The binder, a nanobody, covered a largely helical surface of a bacterial MobA-like NTP transferase domain-containing protein, where a patch of nonpolar side chains lay among charged ones.

Target sequence: MQRIAALVLAGGLSRRLGYPKQLVELCGKPALQWVLDAVQRTSLEPRVLVLNPDVARSRALETEGFIVVVNERAGEGQSTSIRAGLAVLPDDVDAVVFFLGDQPFVNPAVAALLVDRFRATRAAIVRPRYADGPGHPILIARRLFPELLALEGDTGARPVLARHRDEIVTCDVPERSIPLDLDTPEDIERARQLCREQCHEP

Starting binder sequence: EVQLVESGGGLVQPGRSLTLSCAASGFTISNQGMGWYRQAPGKQRELVAAILNEDTHYADSVKGRFTISRDNAKNSIYLQMNSLRPEDTALYYCAAYVKSDLERYWGQGTQVTVSS

The two are predicted to dock like this:
Amino acid sequence: MQRIAALVLAGGLSRRLGYPKQLVELCGKPALQWVLDAVQRTSLEPRVLVLNPDVARSRALETEGFIVVVNERAGEGQSTSIRAGLAVLPDDVDAVVFFLGDQPFVNPAVAALLVDRFRATRAAIVRPRYADGPGHPILIARRLFPELLALEGDTGARPVLARHRDEIVTCDVPERSIPLDLDTPEDIERARQLCREQCHEP
Amino acid sequence: EVQLVESGGGLVQPGRSLTLSCAASGFTISNQGMGWYRQAPGKQRELVAAILNEDTHYADSVKGRFTISRDNAKNSIYLQMNSLRPEDTALYYCAAYVKSDLERYWGQGTQVTVSS
């Protein structure tokens, strides 16, 4: 059976907001905790969480079941967090599902679809397509790990996706929209509205 | 102390071959991400080839002409460069991402010049 890990990228420094967006409370729970709880509902193993030092010092997160990596170089760009997360994976991991720490409403069922498609196709990259476009989480196979470890700058995995675009297998998913990012105060307000709706959905 | 020492650069004619070597010390290359980068004058440094255990990656511009390899017993990686072109002229750097440090290290570089 192929071993497929989860890697949560939560090292971003939140410079625009002026405080850690990972720790913004949504219905009594830190935004990042929503992501961690979703990942806990997947079959992915091992589970890696990459944090910047400021978030790592917080006691607000329940990280049981995660290998926590503190990325001292998070300010140099998302590629440093990708490398730090990949570096702690066991050698027998065949693929990684990347989760963004600023998308609190990620659906773990999407990750399961990506895994099923990867097992059926052995694709280099498996990506969900929402009604409004492609998004996260994204599965990347081990054969691309050398390229990921060689990344420079703050572009994240985008150059790897661009280079391999003819090798991407897409999963159409039932969700209408790409999961909300937390980048602005308006995003936070929308996220708070969304989490209240989930508690009271008539 | 982590060190990476490149060798094998030089002046060659187009169409010829060179082999670059990179000897590592201060860590064992097994299970580490290693690679070759190059920087031509006035250009940004670019990845040429990367290796992690059995898995390799090549830039499109060199695929089919260059081969990265490693020898764990000699703690070294190599770049076999065939069918060299003038546009391959650059300073070639060895790099390693050392897992225990969570850090990338660079060699000093070896010059490859492809000219008639």
């Amino acid at each position: 059976m192929q071993r497929i890990a989860a890697l949560v990228l939560a090292g971003g420094l939140s410079r625009r907001l002026g405080y850690p967006k990972q720790l913004v409370e949504l219905c009594g729970k830190p935004a990042l905790q929503w992501v961690l709880d979703a990942v806990q509902r997947t079959s992915l193993e091992p589970r890696v969480l990459v944090l910047n030092p400021d978030v790592a010092r917080s006691r607000a997160l329940e990280t049981e079941g995660f290998i926590v990596v503190v990325n001292e170089r998070a300010g140099e760009g998302q590629s440093t967090s990708i490398r730090a997360g990949l570096a702690v994976l066991p050698d027998d991991v065949d693929a990684v599902v990347f989760f963004l720490g600023d998308q609190p409403f990620v659906n773990p069922a999407v990750a399961a679809l990506l895994v099923d498609r990867f097992r059926a196709t052995r694709a280099a990259i498996v990506r969900p397509r929402y009604a409004d476009g492609p998004g996260h989480p994204i599965l990347i196979a081990r054969r691309l790990f050398p390229e990921l470890l060689a990344l420079e700058g703050d572009t994240g995995a985008r150059p790897v996706l661009a280079r391999h675009r003819d090798e991407i297998v897409t999963c159409d998913v039932p969700e209408r929209s790409i999961p909300l990012d937390l980048d602005t105060p308006e995003d936070i307000e929308r996220a708070r509205q969304l989490c209240r709706e989930q508690c009271h959905e008539p | 102390e982590v060190q990476l020492v490149e060798s094998g650069g030089g002046l060659v004619q187009p169409g010829r071959s060179l082999t670059l070597s990179c000897a590592a010390s201060g860590f064992t290359i097994s299970n580490q991400g290693m690679g070759w980068y190059r920087q031509a004058p006035g250009k940004q440094r670019e990845l040429v080839a990367a290796i992690l255990n059995e898995d390799t990656h090549y830039a499109d511009s060199v695929k089919g002409r260059f081969t990265i390899s490693r020898d764990n017993a000699k703690n070294s990686i190599y770049l076999q460069m065939n069918s060299l072109r003038p546009e391959d002229t650059a300073l070639y750097y060895c790099a390693a991402y050392v897992k225990s440090d969570l850090e990338r290290y660079w060699g000093q570089g070896t010059q490859v010049t492809v000219s008639s």

On the target, A84, A87, F145, P146, L149 and A150 formed the nonpolar patch, accompanied by basic R73, R83, R142, R143 and R163 and acidic D91, E147 and E152. Numbering is sequential along each chain and follows no antibody scheme. All structures and binding effects were computed, not measured, and may be mistaken. Each trial altered the best design so far, termed the parent sequence.

In trial 1, the H57->Y variant was scored against the parent sequence, and its predicted binding was judged better. In CDR2, histidine had hydrogen-bonded to target E147. Tyrosine gave up that bond but lay against both E147 and R163, suggesting that the larger ring covered this edge of the site more fully. The replacement was kept.

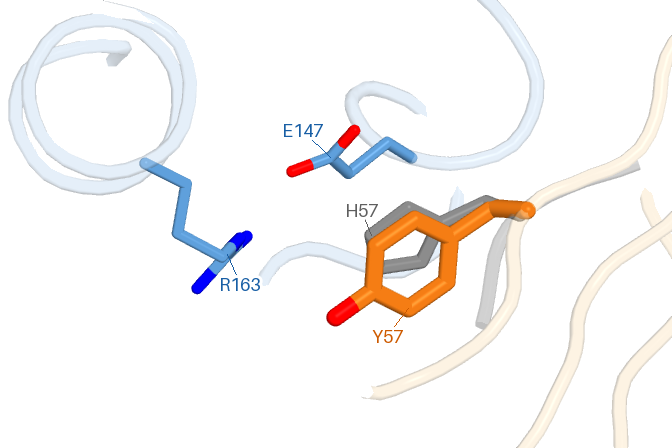
H57->Y beside target E147 and R163, with the old side chain in gray, the new one in orange and target residues in blue. In every panel, a dashed line is a polar contact in that particular model; a bond that most other predictions lack is treated as absent in the text.

Trial 2 made Y57->F, and predicted binding went down sharply. Phenylalanine, lacking the hydroxyl, still met target E147 and R163. Elsewhere, binder L102 left target A84, while binder Y97 and K99 gained contacts with target A87 and D91, respectively. These shifts did not readily explain so large a drop, and tyrosine stayed.

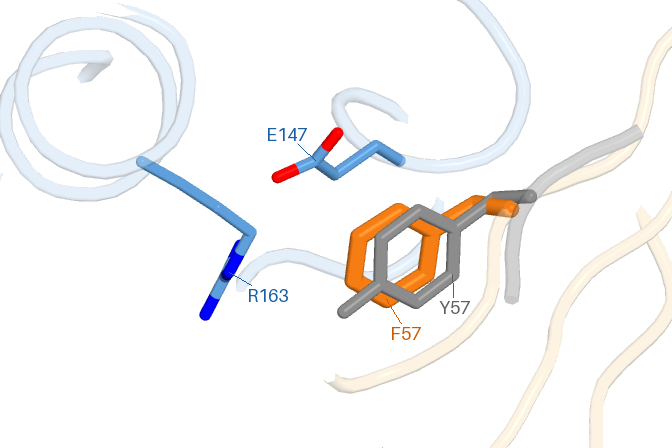
Y57->F beside target E147 and R163.

Carrying G33->F in trial 3, the binder formed a weaker modelled interaction than the parent sequence did. The CDR1 glycine had only grazed target L149. The new ring reached P146, L149 and A150, but binder A50 and L52 lost their hold on target P146, so the added bulk may have displaced its neighbours. Glycine was retained.

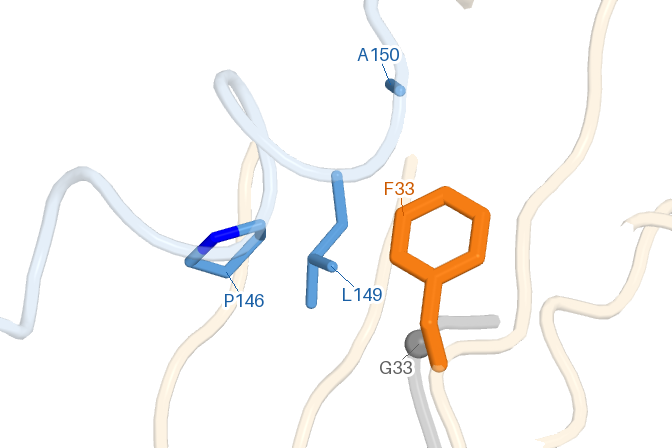
G33->F beside target P146, L149 and A150.

The L52->Y variant of trial 4 was predicted to bind better than the parent sequence. Both CDR2 side chains rested on target F145, P146 and L149, and a salt bridge appeared between binder K99 and target D91. A broad aromatic ring plausibly fitted this nonpolar surface better than leucine. Y52 was carried forward.

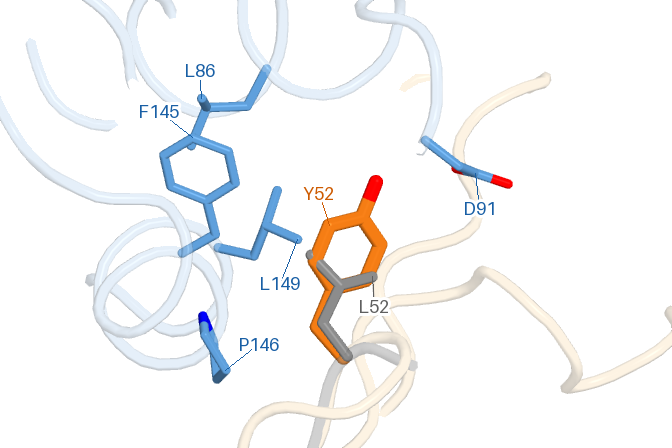
L52->Y beside target L86, D91, F145, P146 and L149.

Trial 5 combined N53->H + Y97->E + K99->L, and computed binding fell steeply. In CDR2, H53 settled against target D91, which asparagine had scarcely reached. In CDR3, E97 replaced tyrosine's packing against target R83 with a salt bridge, while L99 kept target A87 but could not form lysine's salt bridge to D91. Binder Y37 and Y57 also lost hydrogen bonds to target A150 and R163, and binder W106 parted from target E152. No single replacement could be blamed, and none was kept.

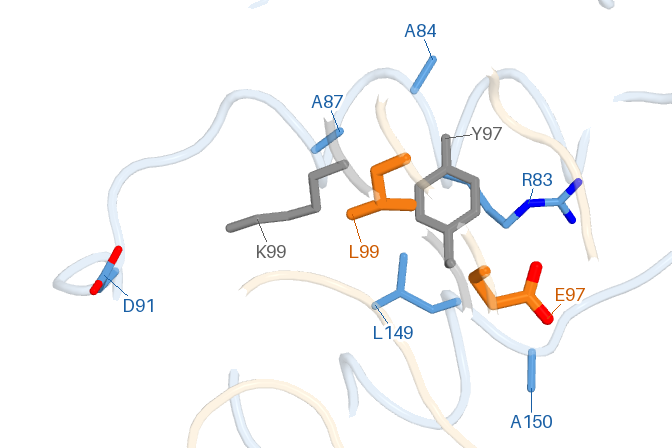
Y97->E + K99->L beside target R83, A84, A87, D91, L149 and A150.

With E103->T in trial 6, the predicted interaction was much weaker than that of the parent sequence. The CDR3 glutamate had formed a salt bridge with target R73, which the short, neutral threonine hardly touched. The bridge from binder K99 to target D91 also disappeared. Lost charge pairing was the likely cause, and E103 stayed.

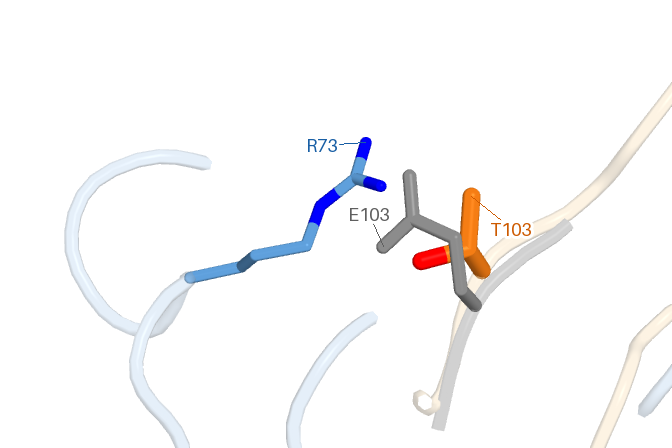
E103->T beside target R73.

In trial 7, the N31->S variant was compared with the parent sequence, and its computed binding was judged far worse. Either side chain at this CDR1 position made only marginal contact with target D91, so the contacts offered no explanation. The replacement was discarded.

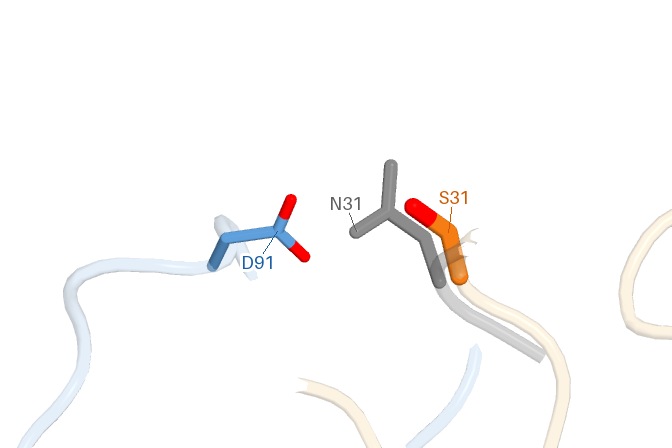
N31->S beside target D91.

Trial 8 introduced D55->I, and predicted binding went down. Isoleucine lay against target R142, R143 and P146, but the CDR2 aspartate's salt bridge to R142 was gone. Beside two arginines, nonpolar contact apparently could not substitute for a negative charge. The parent sequence was unchanged.

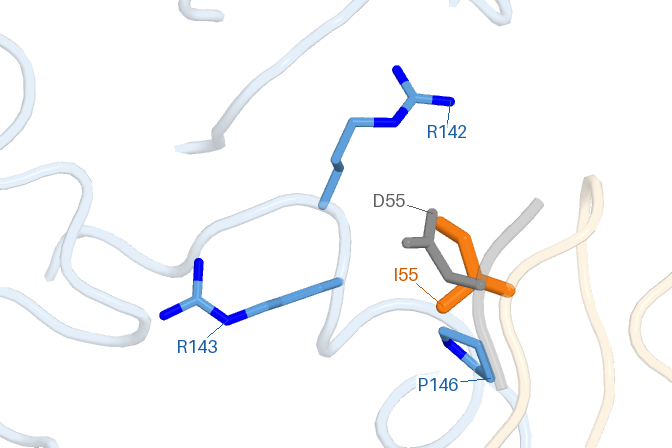
D55->I beside target R142, R143 and P146.

Carrying R104->N in trial 9, the binder was expected to hold the target more weakly than the parent sequence did. The CDR3 arginine, although near the like charge of target R83, had rested on A150 and hydrogen-bonded to the backbone of L149, A150 and L151. Asparagine only brushed R83 and L149. Giving up those contacts for so little probably outweighed both the relief of repulsion and a new hydrogen bond from binder Y97 to the target A84 backbone. Asparagine was not adopted.

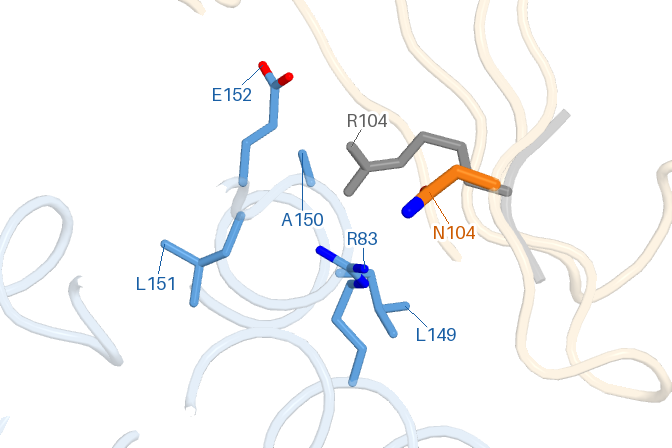
R104->N beside target R83, L149, A150, L151 and E152.

The N53->L + D55->E + R104->M variant of trial 10 was scored against the parent sequence, and its predicted binding was judged better. Binder L53 made fuller contact with target D91, and binder E55 preserved the salt bridge to target R142 while also packing against it. Binder M104 gave up arginine's backbone hydrogen bonds but lay against target R83 and A150 without charge repulsion. Binder Y97 also gained a hydrogen bond to the target A84 backbone. The credit could not be apportioned, and all three replacements were carried forward.

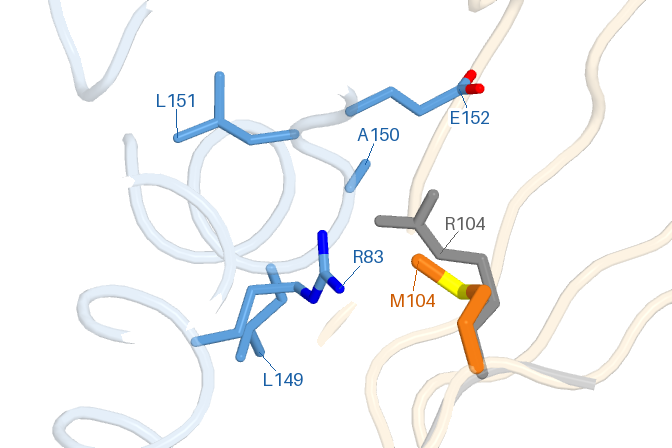
R104->M beside target R83, L149, A150, L151 and E152.

Trial 11 combined E55->N + Y57->H + E103->R, and modelled binding dropped greatly. Binder position 55 lost its salt bridge to target R142, and position 57 exchanged a hydrogen bond to target R163 for one to E147. Position 103 now faced target R73 with a like charge, and binder Y37 lost contact with target E152. Breaking two charge pairs was a plausible cause, though the effects were not separated. The set was discarded.

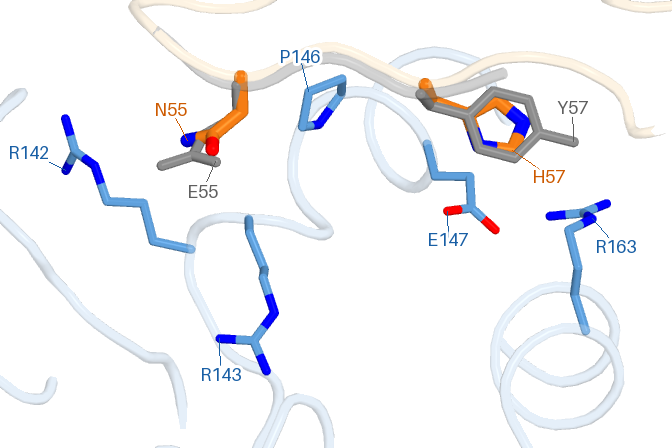
E55->N + Y57->H beside target R142, R143, P146, E147 and R163.

With M104->V in trial 12, the computed interaction was far weaker than that of the parent sequence. The shorter, branched valine still met target R83 but no longer reached A150. Losing that contact with nothing in return may have contributed, and methionine stayed.

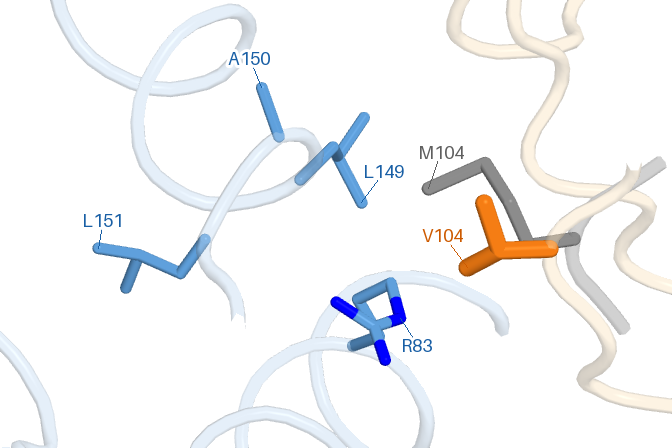
M104->V beside target R83, L149, A150 and L151.

In trial 13, the M104->T variant was judged about equivalent to the parent sequence in predicted binding. Threonine exchanged methionine's packing against target R83 and A150 for a hydrogen bond to R83, and binder Y37 lost contact with target E152. Since threonine resembles valine in shape, its hydroxyl probably compensated for the short reach. M104 was retained.

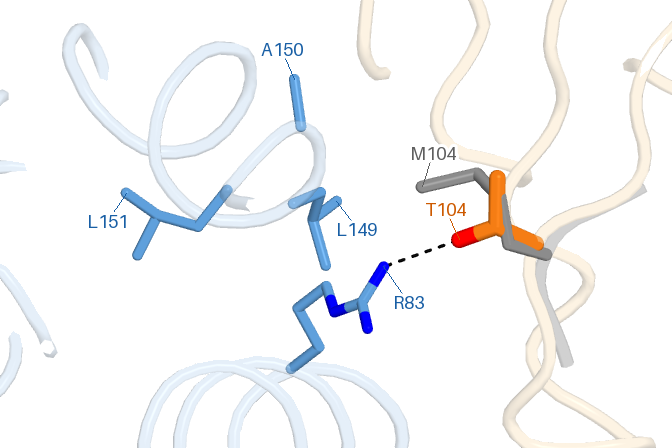
M104->T beside target R83, L149, A150 and L151.

Trial 14 made T56->D, and predicted binding essentially stayed put. Both CDR2 side chains only skirted target R143 and P146, so the added charge seemingly found no partner. The replacement was not kept.

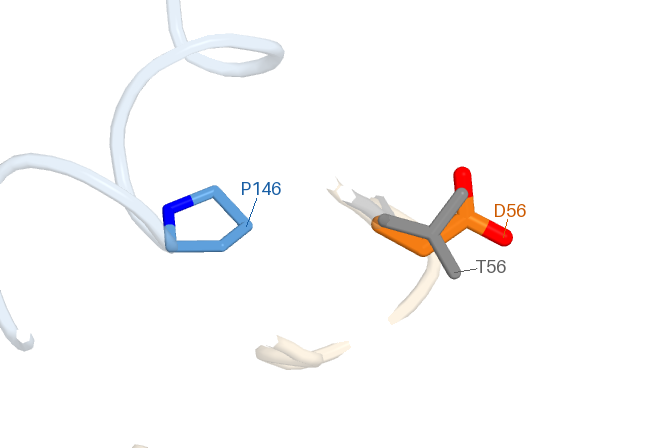
T56->D beside target P146.

Carrying L53->R in trial 15, the binder formed a weaker modelled interaction than the parent sequence did. Arginine kept leucine's contact with target D91, adding a salt bridge to it and hydrogen bonds to the target backbone at L89 and P90. However, binder K99 lost its own bridge to D91, suggesting that the two positive side chains competed for one carboxylate. Leucine stayed.

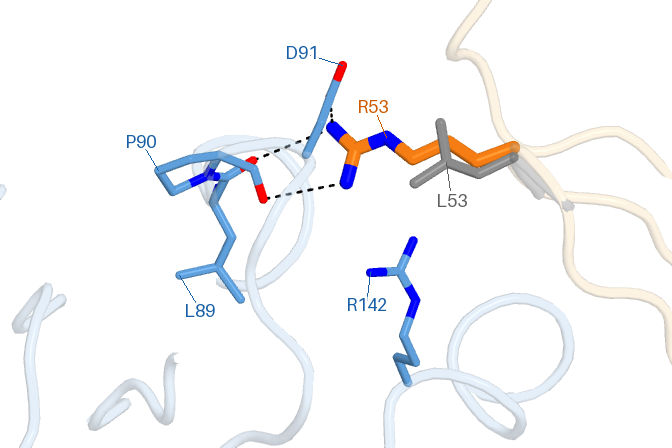
L53->R beside target L89, P90, D91 and R142.

The E55->Y variant of trial 16 was predicted to bind worse than the parent sequence. Tyrosine covered target R142, R143 and P146 as glutamate had, but without the salt bridge to R142. As with isoleucine, the missing negative charge was the likely cost, and E55 was retained.

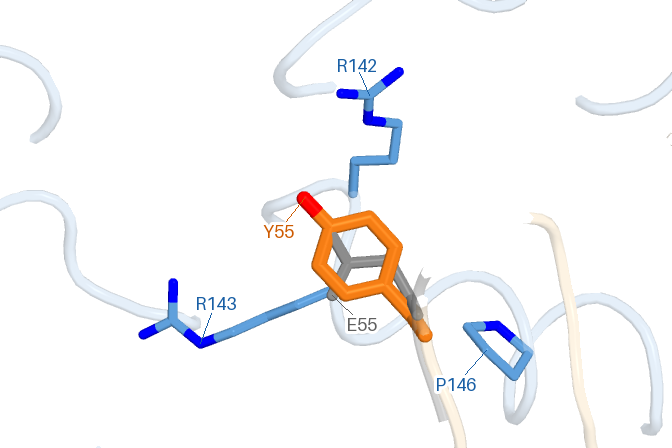
E55->Y beside target R142, R143 and P146.

Trial 17 made Y57->F in the current parent sequence, and computed binding stayed about level. The ring remained against target E147 and R163, while the hydrogen bond to R163 was lost. The hydroxyl thus seemed dispensable here, although the same replacement had fared far worse in trial 2, a difference the contacts left unexplained. Tyrosine was kept.

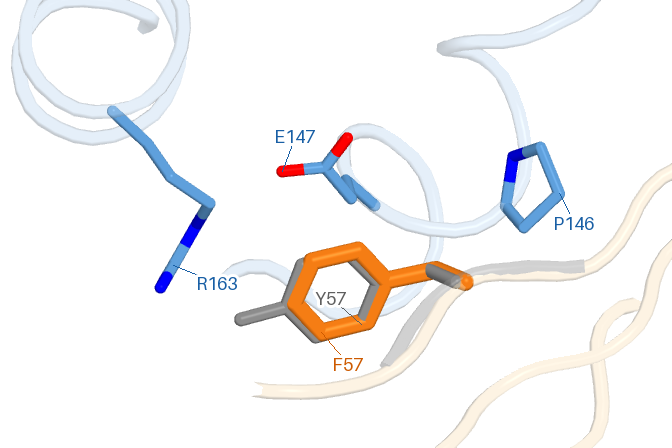
Y57->F beside target P146, E147 and R163.

The best design overall came from trial 10. It carried L52->Y + N53->L + D55->E + H57->Y + R104->M and was predicted to bind far better than the starting design, with a confidently modelled interface.

Final binder sequence: EVQLVESGGGLVQPGRSLTLSCAASGFTISNQGMGWYRQAPGKQRELVAAIYLEETYYADSVKGRFTISRDNAKNSIYLQMNSLRPEDTALYYCAAYVKSDLEMYWGQGTQVTVSS

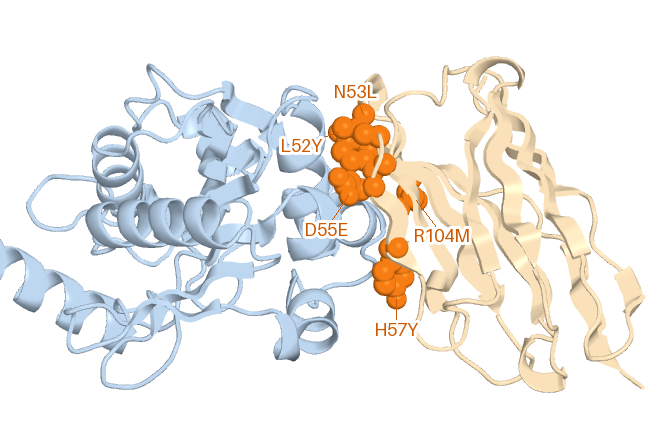
The whole final complex, with the target in pale blue, the binder in pale orange and side chains that differ from the start as orange spheres.

Taken together, the predictions favored a binder that covered the nonpolar patch and paired with the surrounding charges. Tyrosine suited binder position 52, over target F145, P146 and L149, and position 57, against target E147 and R163, where phenylalanine was tolerated in only one of two backgrounds. Charge pairing was served by an acidic residue at binder position 55 for target R142, glutamate at 103 for target R73, and lysine at 99 for target D91, although the lysine was never tested alone. At binder position 104, methionine or threonine engaged target R83 without repelling it. The final model also placed binder L53 against target D91, binder Y97 across target R83, A87 and L149, and framework Y37, R45, L47 and W106 around target A150 and E152.

Within the binder, the predictions argued against removing the negative charge at 55 or 103, and against a bulky ring at 33, arginine at 53, valine or asparagine at 104 and, for unclear reasons, serine at 31. Extra contacts at 33 and 53 did not help predicted binding when neighbouring residues lost their own.